The target is a 3-hydroxyacyl-ACP dehydratase from Bacteroidota, an enzyme of bacterial fatty acid synthesis.

Target sequence: MKPEEYSILDLIPQRPPFVMIDRLTSCSEKSASGCLFIRESNVLCHSGCLQESGLMECIAQTAAAYTGYHQLSARKEVARGYIGAVKNLVIHSLPPVNTEICSEITVDNELLGYTIITGKIFLNTSMIAECEMRILLEAQKSA

Starting design, a 64-residue minibinder: MEILLKIDTTTFTFEAYKEDGKIYAYIFNKKNGKEATEKVEEEPTEDLLLFFGFIFQKLLEKVK

Here is the predicted structure of the unmutated complex.
């Protein structure tokens, strides 16, 4: 099943109104891409733009979707993960409402119990943000 | 002291931490030396980045 054919709610544990990725557009062994259309009603918008926390959350949820996509291929429950650290965050601009941003993550390292990723956000062809994130994964549940 | 979330940039550091059963959020602006701390009265939700993201936005405005 292609990444974009999944409902994002099947790939991530977050639920409305806190969903910050609309769909997973690509997913490989060590990377993934997604997109978000920034609605005026988005809870992380202020003064007509998605804020810094919204950009970080978009990256984090793209990484969650990456994990969920690969775990569904192994027929396991979608694992929950959480961000313990955001490092080297650079934000060049905040994207306005009624635009679409694209997220890209690359898995740099996978260690026992955590994952290190590089995340980037694009508005059109311009990179507007990047960071490193350290993601702590929760233990898998058997159903 | 337990660190719950850390955000670091070239211009500031943000930490959410637990100390003596109480939760705090701290920000330091590396460029101007301003800092702020807030005691977090509400119990964090499971998505720590989202929960502390709102507090991060508030504190960032205080130290700009």
């Amino acid at each position: 099943m292609k990444p974009e054919e999944y409902s994002i709610l099947d790939l991530i544990p977050q639920r409305p109104p806190f969903v910050m990725i609309d769909r997973l557009t690509s997913c490989s062994e060590k990377s993934a891409s997604g997109c978000l259309f920034i609605r005026e009603s988005n809870v992380l918008c202020h003064s007509g733009c998605l804020q810094e926390s919204g950009l970080m959350e978009c990256i984090a949820q793209t990484a969650a979707a990456y994990t969920g996509y690969h775990q569904l291929s192994a027929r396991k429950e979608v694992a929950r993960g959480y961000i313990g650290a955001v490092k080297n965050l650079v934000i060049h601009s905040l994207p306005p409402v009624n635009t679409e941003i694209c997220s890209e993550i690359t898995v740099d390292n996978e260690l026992l119990g955590y994952t290190i990723i590089t995340g980037k956000i694009f508005l059109n062809t311009s990179m507007i943000a990047e960071c490193e994130m350290r993601i702590l994964l929760e233990a898998q549940k058997s159903a | 002291m337990e660190i719950l979330l850390k955000i670091d940039t070239t211009t500031f550091t943000f930490e959410a931490y637990k100390e003596d059963g109480k939760i705090y959020a701290y920000i330091f602006n590396k460029k101007n030396g301003k800092e702020a701390t807030e005691k977090v009265e509400e119990e964090p939700t499971e998505d720590l980045l989202l929960f502390f993201g709102f507090i991060f936005q508030k504190l960032l405005e205080k130290v700009k």

The site combines a strand edge, around target Gly84 to Leu89, with a neighboring helix that carries Glu52, Ser53, Met56 and Glu57. The binder's first strand pairs with that edge through backbone hydrogen bonds, while its helix lies against the target helix and nearby loops.

All structures and outcomes here are model predictions, not experimental results. Each round mutates the incumbent, the best design so far.

## Round 1: Leu5 and Phe56

Leu5 to Ser in the binder's first strand, together with Phe56 to Tyr in its helix, ranks far worse than the start. Leu5 rests against target Ile83, whereas serine only grazes Gly84. Tyr56 keeps the contact with target Met56, but binder Gln57 loses its hydrogen bond to Glu52. Lost hydrophobic packing at position 5 is a plausible cause, though the two mutations are not separated here.

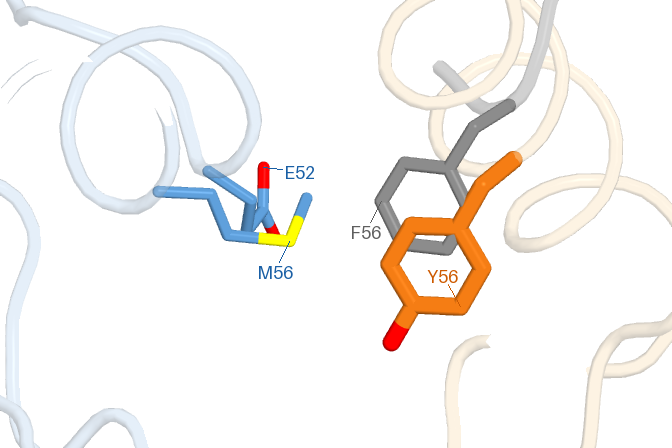
Phe56 to Tyr beside target Glu52 and Met56, with the old side chain gray, the new one orange and target residues blue. Here and below, any dashes link polar atoms that lie close in one sampled model; the description keeps to bonds found in a majority of the models.

## Round 2: Leu49

Leu49 to Lys, in the binder helix, is computed to be highly unfavorable. The leucine sits among target Met56, Glu57 and Ile83, and with lysine the binder can no longer be placed reliably. Burying a charge between methionine and isoleucine probably costs more than the nearby glutamate can repay.

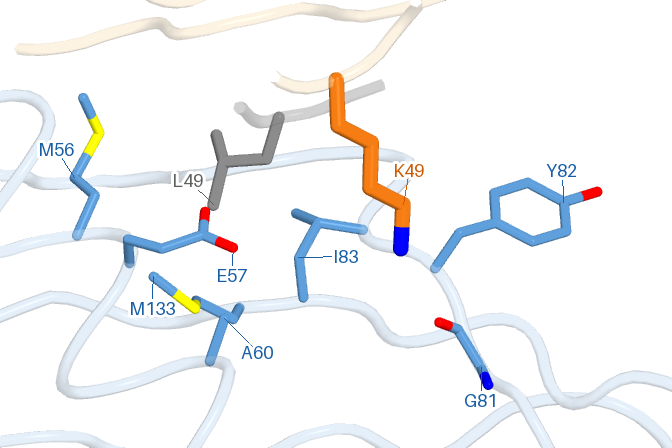
Leu49 to Lys, overlaid on the earlier design's pose, with target residues including Met56, Glu57 and Ile83.

## Round 3: Thr9

Thr9 to Leu, in the first strand, leaves predicted affinity about the same. Both side chains lie against target Leu89, and the larger, more hydrophobic one finds no additional partner. The incumbent keeps threonine.

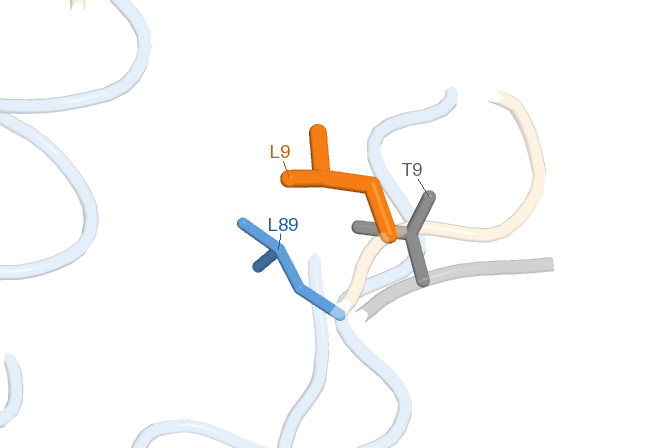
Thr9 to Leu next to target Leu89.

## Round 4: Gln57

With Gln57 to Ile in the binder helix, the modelled interface deteriorates sharply. Glutamine hydrogen bonds to target Glu52 and Ser53, including the Ser53 backbone. Isoleucine's side chain can make none of these bonds, which may be why the variant has no dependable binding pose.

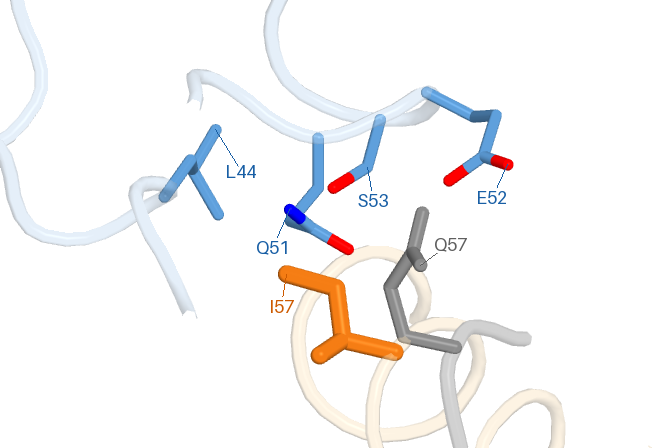
Gln57 to Ile with target Leu44, Gln51, Glu52 and Ser53.

## Round 5: Gln57

Gln57 to Phe is predicted to destabilize the complex severely. The binder's placement is again uncertain, so no new contacts can be assigned. A large aromatic surface is apparently no substitute for the amide's hydrogen bonds to target Glu52 and Ser53.

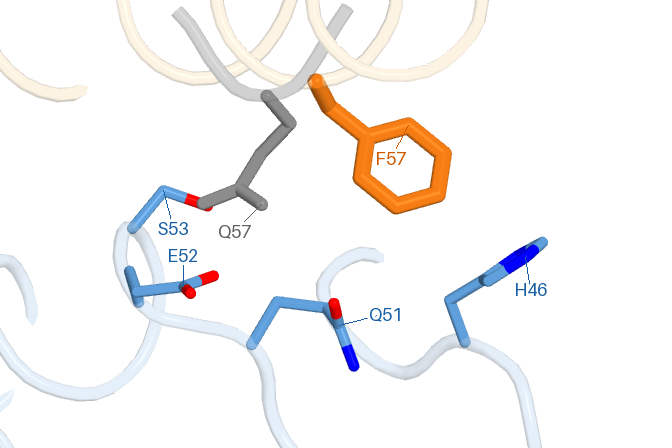
Gln57 to Phe with target His46, Gln51, Glu52 and Ser53.

## Round 6: Lys6

Lys6 to Glu, in the first strand, increases predicted affinity. The backbone hydrogen bonds to target Gly84 and Val86 persist, and the glutamate adds a salt bridge to target Lys87. Replacing a positive charge with a negative one beside that lysine is the likely benefit, even though binder Leu49 loses contact with target Glu57. This variant becomes the incumbent.

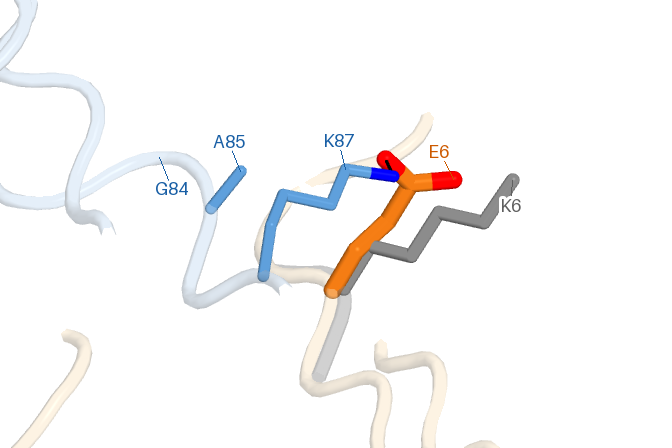
Lys6 to Glu alongside target Gly84, Ala85 and Lys87.

## Round 7: Leu5

Leu5 to Ala ranks far below the incumbent. Leucine covers target Ile83 and Gly84, while alanine hardly reaches Gly84. Elsewhere, binder Leu50 gains contact with target Leu44 and binder Phe54 loses Phe18. This single mutation supports the reading of round 1: position 5 seems to need a hydrophobic side chain with some reach.

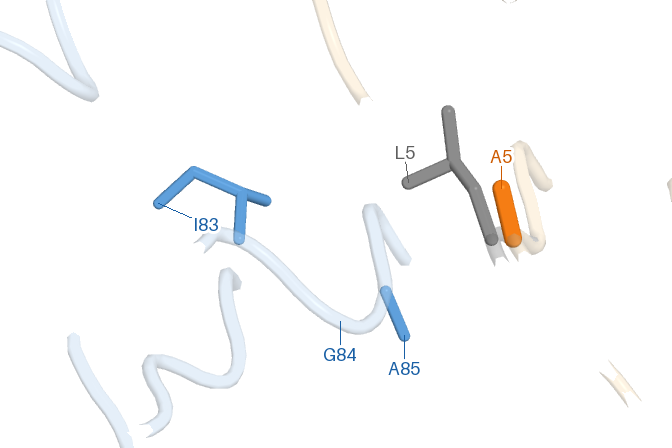
Leu5 to Ala opposite target Ile83, Gly84 and Ala85.

## Round 8: Leu49

For Leu49 to Ala, predicted affinity decreases steeply. Alanine still meets target Ile83 but no longer Met56, and binder Asp8 loses its backbone hydrogen bond to target Leu89. A lone methyl group probably leaves this hydrophobic pocket underfilled.

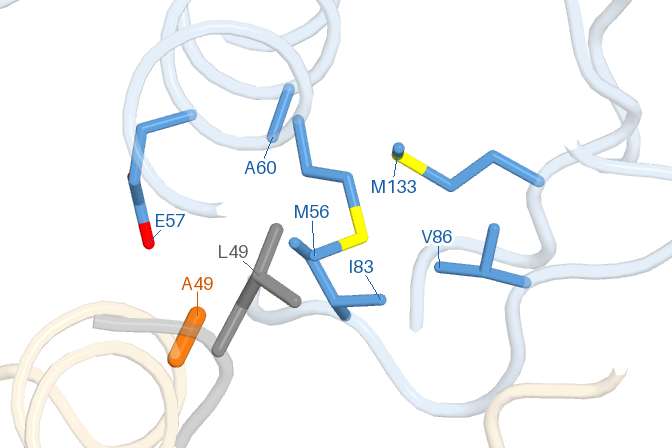
Leu49 to Ala among target Met56, Glu57, Ala60, Ile83, Val86 and Met133.

## Round 9: Leu49

Leu49 to Phe ranks worse, though by less than alanine does. The ring retains target Met56 and Ile83 and also reaches Glu57, Ala60, Val86 and Met133. However, binder Leu5 comes away from target Ile83, and binder Leu48 from Tyr82. The extra bulk may fill the pocket at its neighbors' expense, so touching more residues need not mean a better fit.

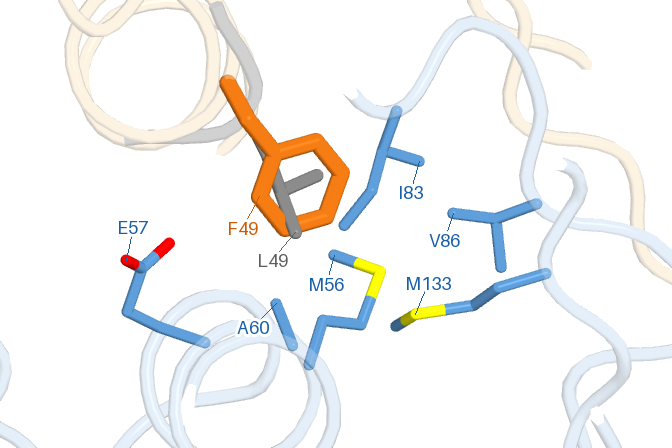
Leu49 to Phe surrounded by target Met56, Glu57, Ala60, Ile83, Val86 and Met133.

## Round 10: Leu48 and Gln57

Leu48 to Phe and Gln57 to Arg, both in the binder helix, are together computed to be very unfavorable. In the incumbent, Leu48 leans on target Tyr82 and Gln57 bonds to target Glu52 and Ser53. The variant yields no trustworthy pose. Rounds 4 and 5 make the loss of glutamine a reasonable suspect, but Phe48 may also contribute.

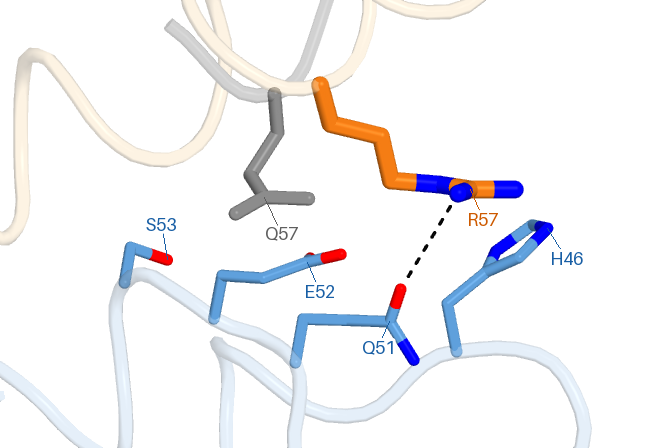
Gln57 to Arg with target His46, Gln51, Glu52 and Ser53.

## Round 11: Thr9 and Glu46

With Thr9 to Ala in the strand and Glu46 to Asp in the loop before the helix, the modelled interface improves. Ala9 stays against target Leu89, while Asp46 gives up the glutamate's salt bridge to target Arg80 and only brushes Tyr82. Binder Thr10 gains a backbone hydrogen bond to target Leu89 and binder Leu60 meets Glu52, although Leu5 slips off target Ile83.

Longer strand pairing could explain the gain, but neither mutation can be credited alone. Both carry forward.

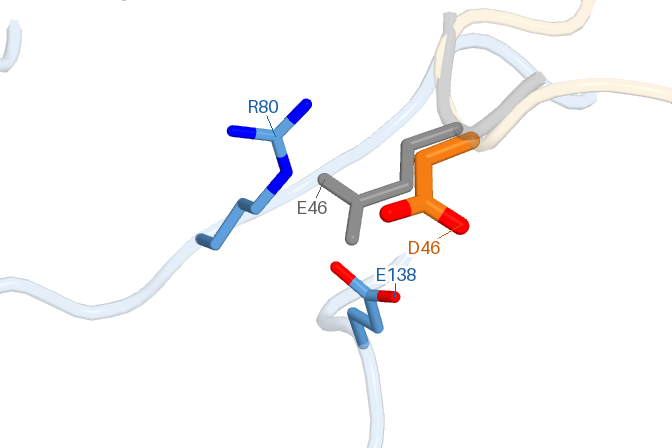
Glu46 to Asp with target Arg80 and Glu138.

## Round 12: Phe56

Phe56 to Leu is predicted to stabilize the complex. The ring lies against target Glu52 and Met56, whereas leucine makes only marginal contact with Met56. Meanwhile binder Leu5 regains target Ile83, and binder Gln57 adds contact with Gln51. The smaller side chain may let the rest of the binder seat more closely. Leu56 joins the incumbent.

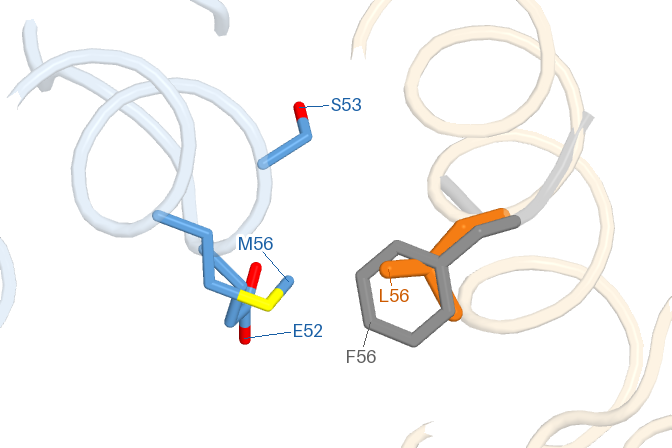
Phe56 to Leu facing target Glu52, Ser53 and Met56.

## Round 13: Ala9

Ala9 to Asp ranks much worse. Aspartate still touches target Leu89, but over in the helix, binder Gln57 loses its hydrogen bonds to target Glu52 and the Ser53 backbone. A carboxylate is costly to strip of water, and placing one against leucine may shift the binder enough to disturb those bonds.

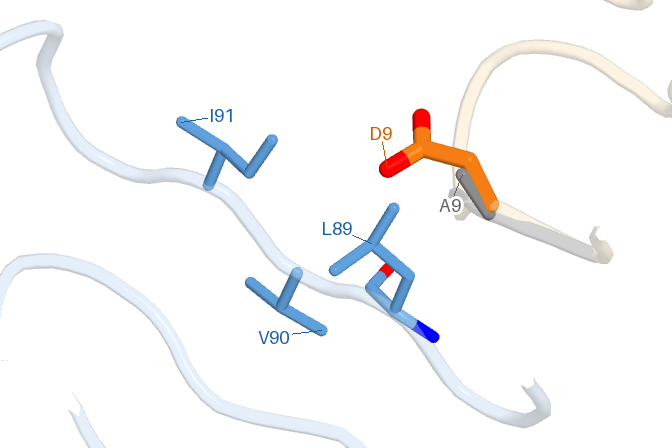
Ala9 to Asp near target Leu89, Val90 and Ile91.

## Round 14: Asp46

Asp46 to Leu is computed to be roughly neutral. Aspartate only skims target Tyr82, and leucine is similarly peripheral to Tyr82 and Glu138. This loop position appears to contribute little with either residue, and Asp46 stays.

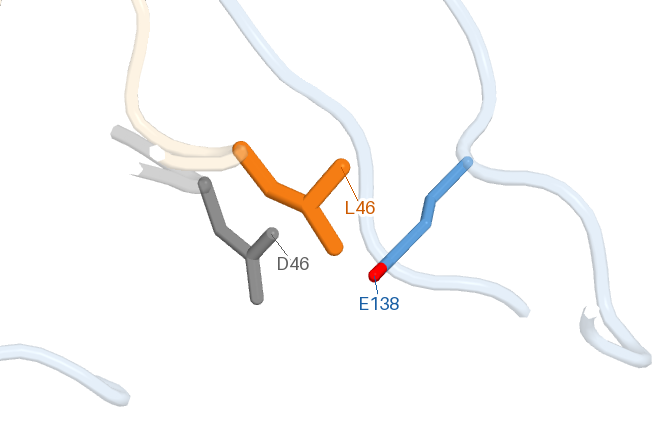
Asp46 to Leu with target Glu138.

## Round 15: Gln57

Gln57 to Glu ranks about level with the incumbent. Glutamate preserves the packing against target Gln51 and Ser53 and the hydrogen bonds to Ser53, and it bonds to the backbone of Glu52. It also brings a negative charge close to that target glutamate. Its glutamine-like shape and hydrogen bonding presumably offset the repulsion. Gln57 is retained.

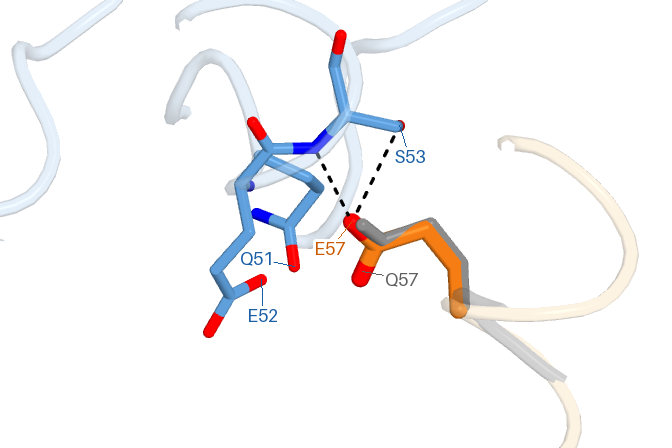
Gln57 to Glu beside target Gln51, Glu52 and Ser53.

## Round 16: Leu56

Leu56 to Lys causes a large decrease in predicted affinity. In place of leucine's light touch on target Met56, lysine forms a salt bridge with Glu52 and a hydrogen bond to Ser53. The backbone of binder Gly53 also bonds to target Ser53. Binder Gln57, however, loses its bonds to Glu52 and the Ser53 backbone, which suggests that the new polar contacts displace more valuable ones.

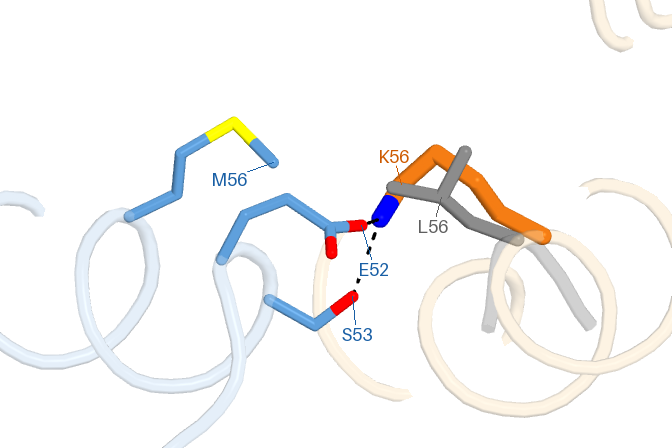
Leu56 to Lys facing target Glu52, Ser53 and Met56.

## Round 17: Ala9

After Ala9 to Ser, predicted affinity is essentially unchanged. Serine sits against target Leu89 as alanine does. Since both a small polar residue here and leucine in round 3 are tolerated, charge is the likelier problem with aspartate. The incumbent keeps Ala9.

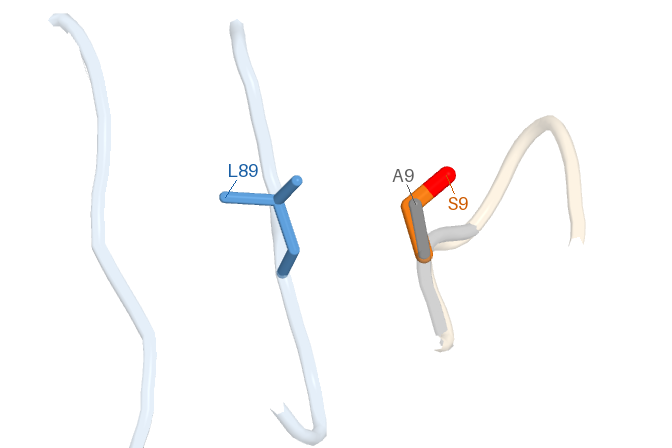
Ala9 to Ser next to target Leu89.

## Round 18: Leu49

Leu49 to Pro is predicted to destabilize the complex greatly. Proline keeps target Ile83 but trades Met56 for Tyr82. The preceding binder loop also changes partners: Asp47 leaves target Gln14 for a salt bridge with Arg80, which also bonds to the Asp46 backbone. As with alanine, the pocket is probably underfilled, and proline's constrained backbone may alter the start of the helix.

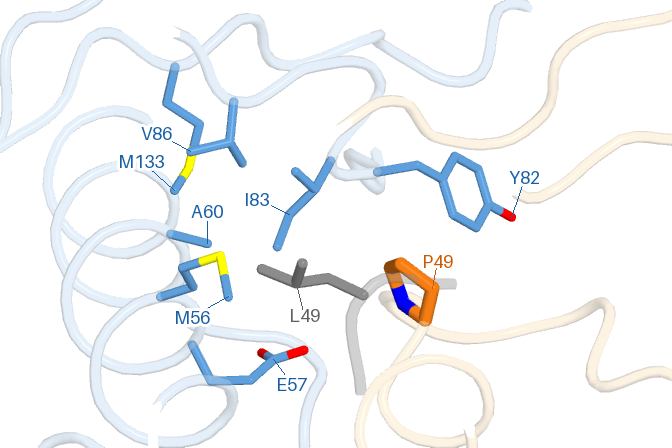
Leu49 to Pro with target residues including Met56, Tyr82 and Ile83.

## Final design

The best design is the incumbent from round 12, which ranks far better than the start. It carries Lys6 to Glu, Thr9 to Ala, Glu46 to Asp and Phe56 to Leu, and its interface is predicted with confidence.

Final sequence: MEILLEIDATTFTFEAYKEDGKIYAYIFNKKNGKEATEKVEEEPTDDLLLFFGFILQKLLEKVK

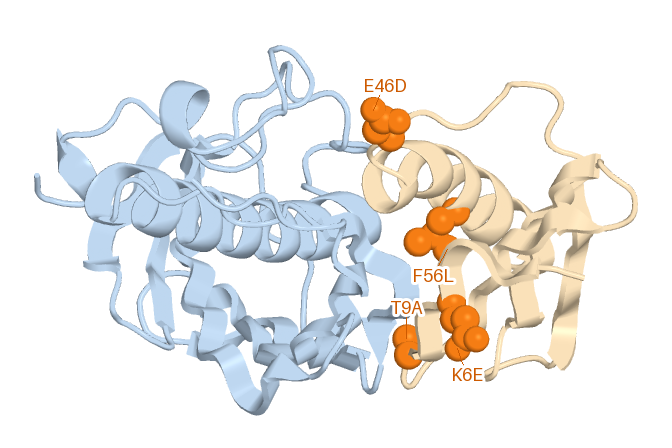
The whole final complex, with the target pale blue, the binder pale orange and side chains that differ from the start as orange spheres.

## What this target wants

The predictions favor a binder whose residues 6, 8 and 10 pair backbone to backbone along target Gly84 to Leu89. On that strand, they prefer leucine to a small residue at position 5, over target Ile83, and glutamate to lysine at position 6, beside target Lys87. Position 9 accepts uncharged side chains of several sizes, but aspartate is best avoided.

In the binder helix, the predictions favor leucine at position 49, between target Met56 and Ile83, where alanine, proline, lysine and phenylalanine all rank lower. Position 57 calls for glutamine or glutamate to hydrogen bond with target Glu52 and Ser53, and hydrophobic replacements fare poorly. Position 56 does best with leucine, ahead of a bulkier phenylalanine or a lysine that appears to compete for Gln57's partners.

Binder Ile7, Leu50 and Phe54 supply further hydrophobic contact but are untested, while loop position 46 seems permissive. Overall, the predictions favor keeping the fit at positions 5, 49 and 57 over adding contacts that disturb it.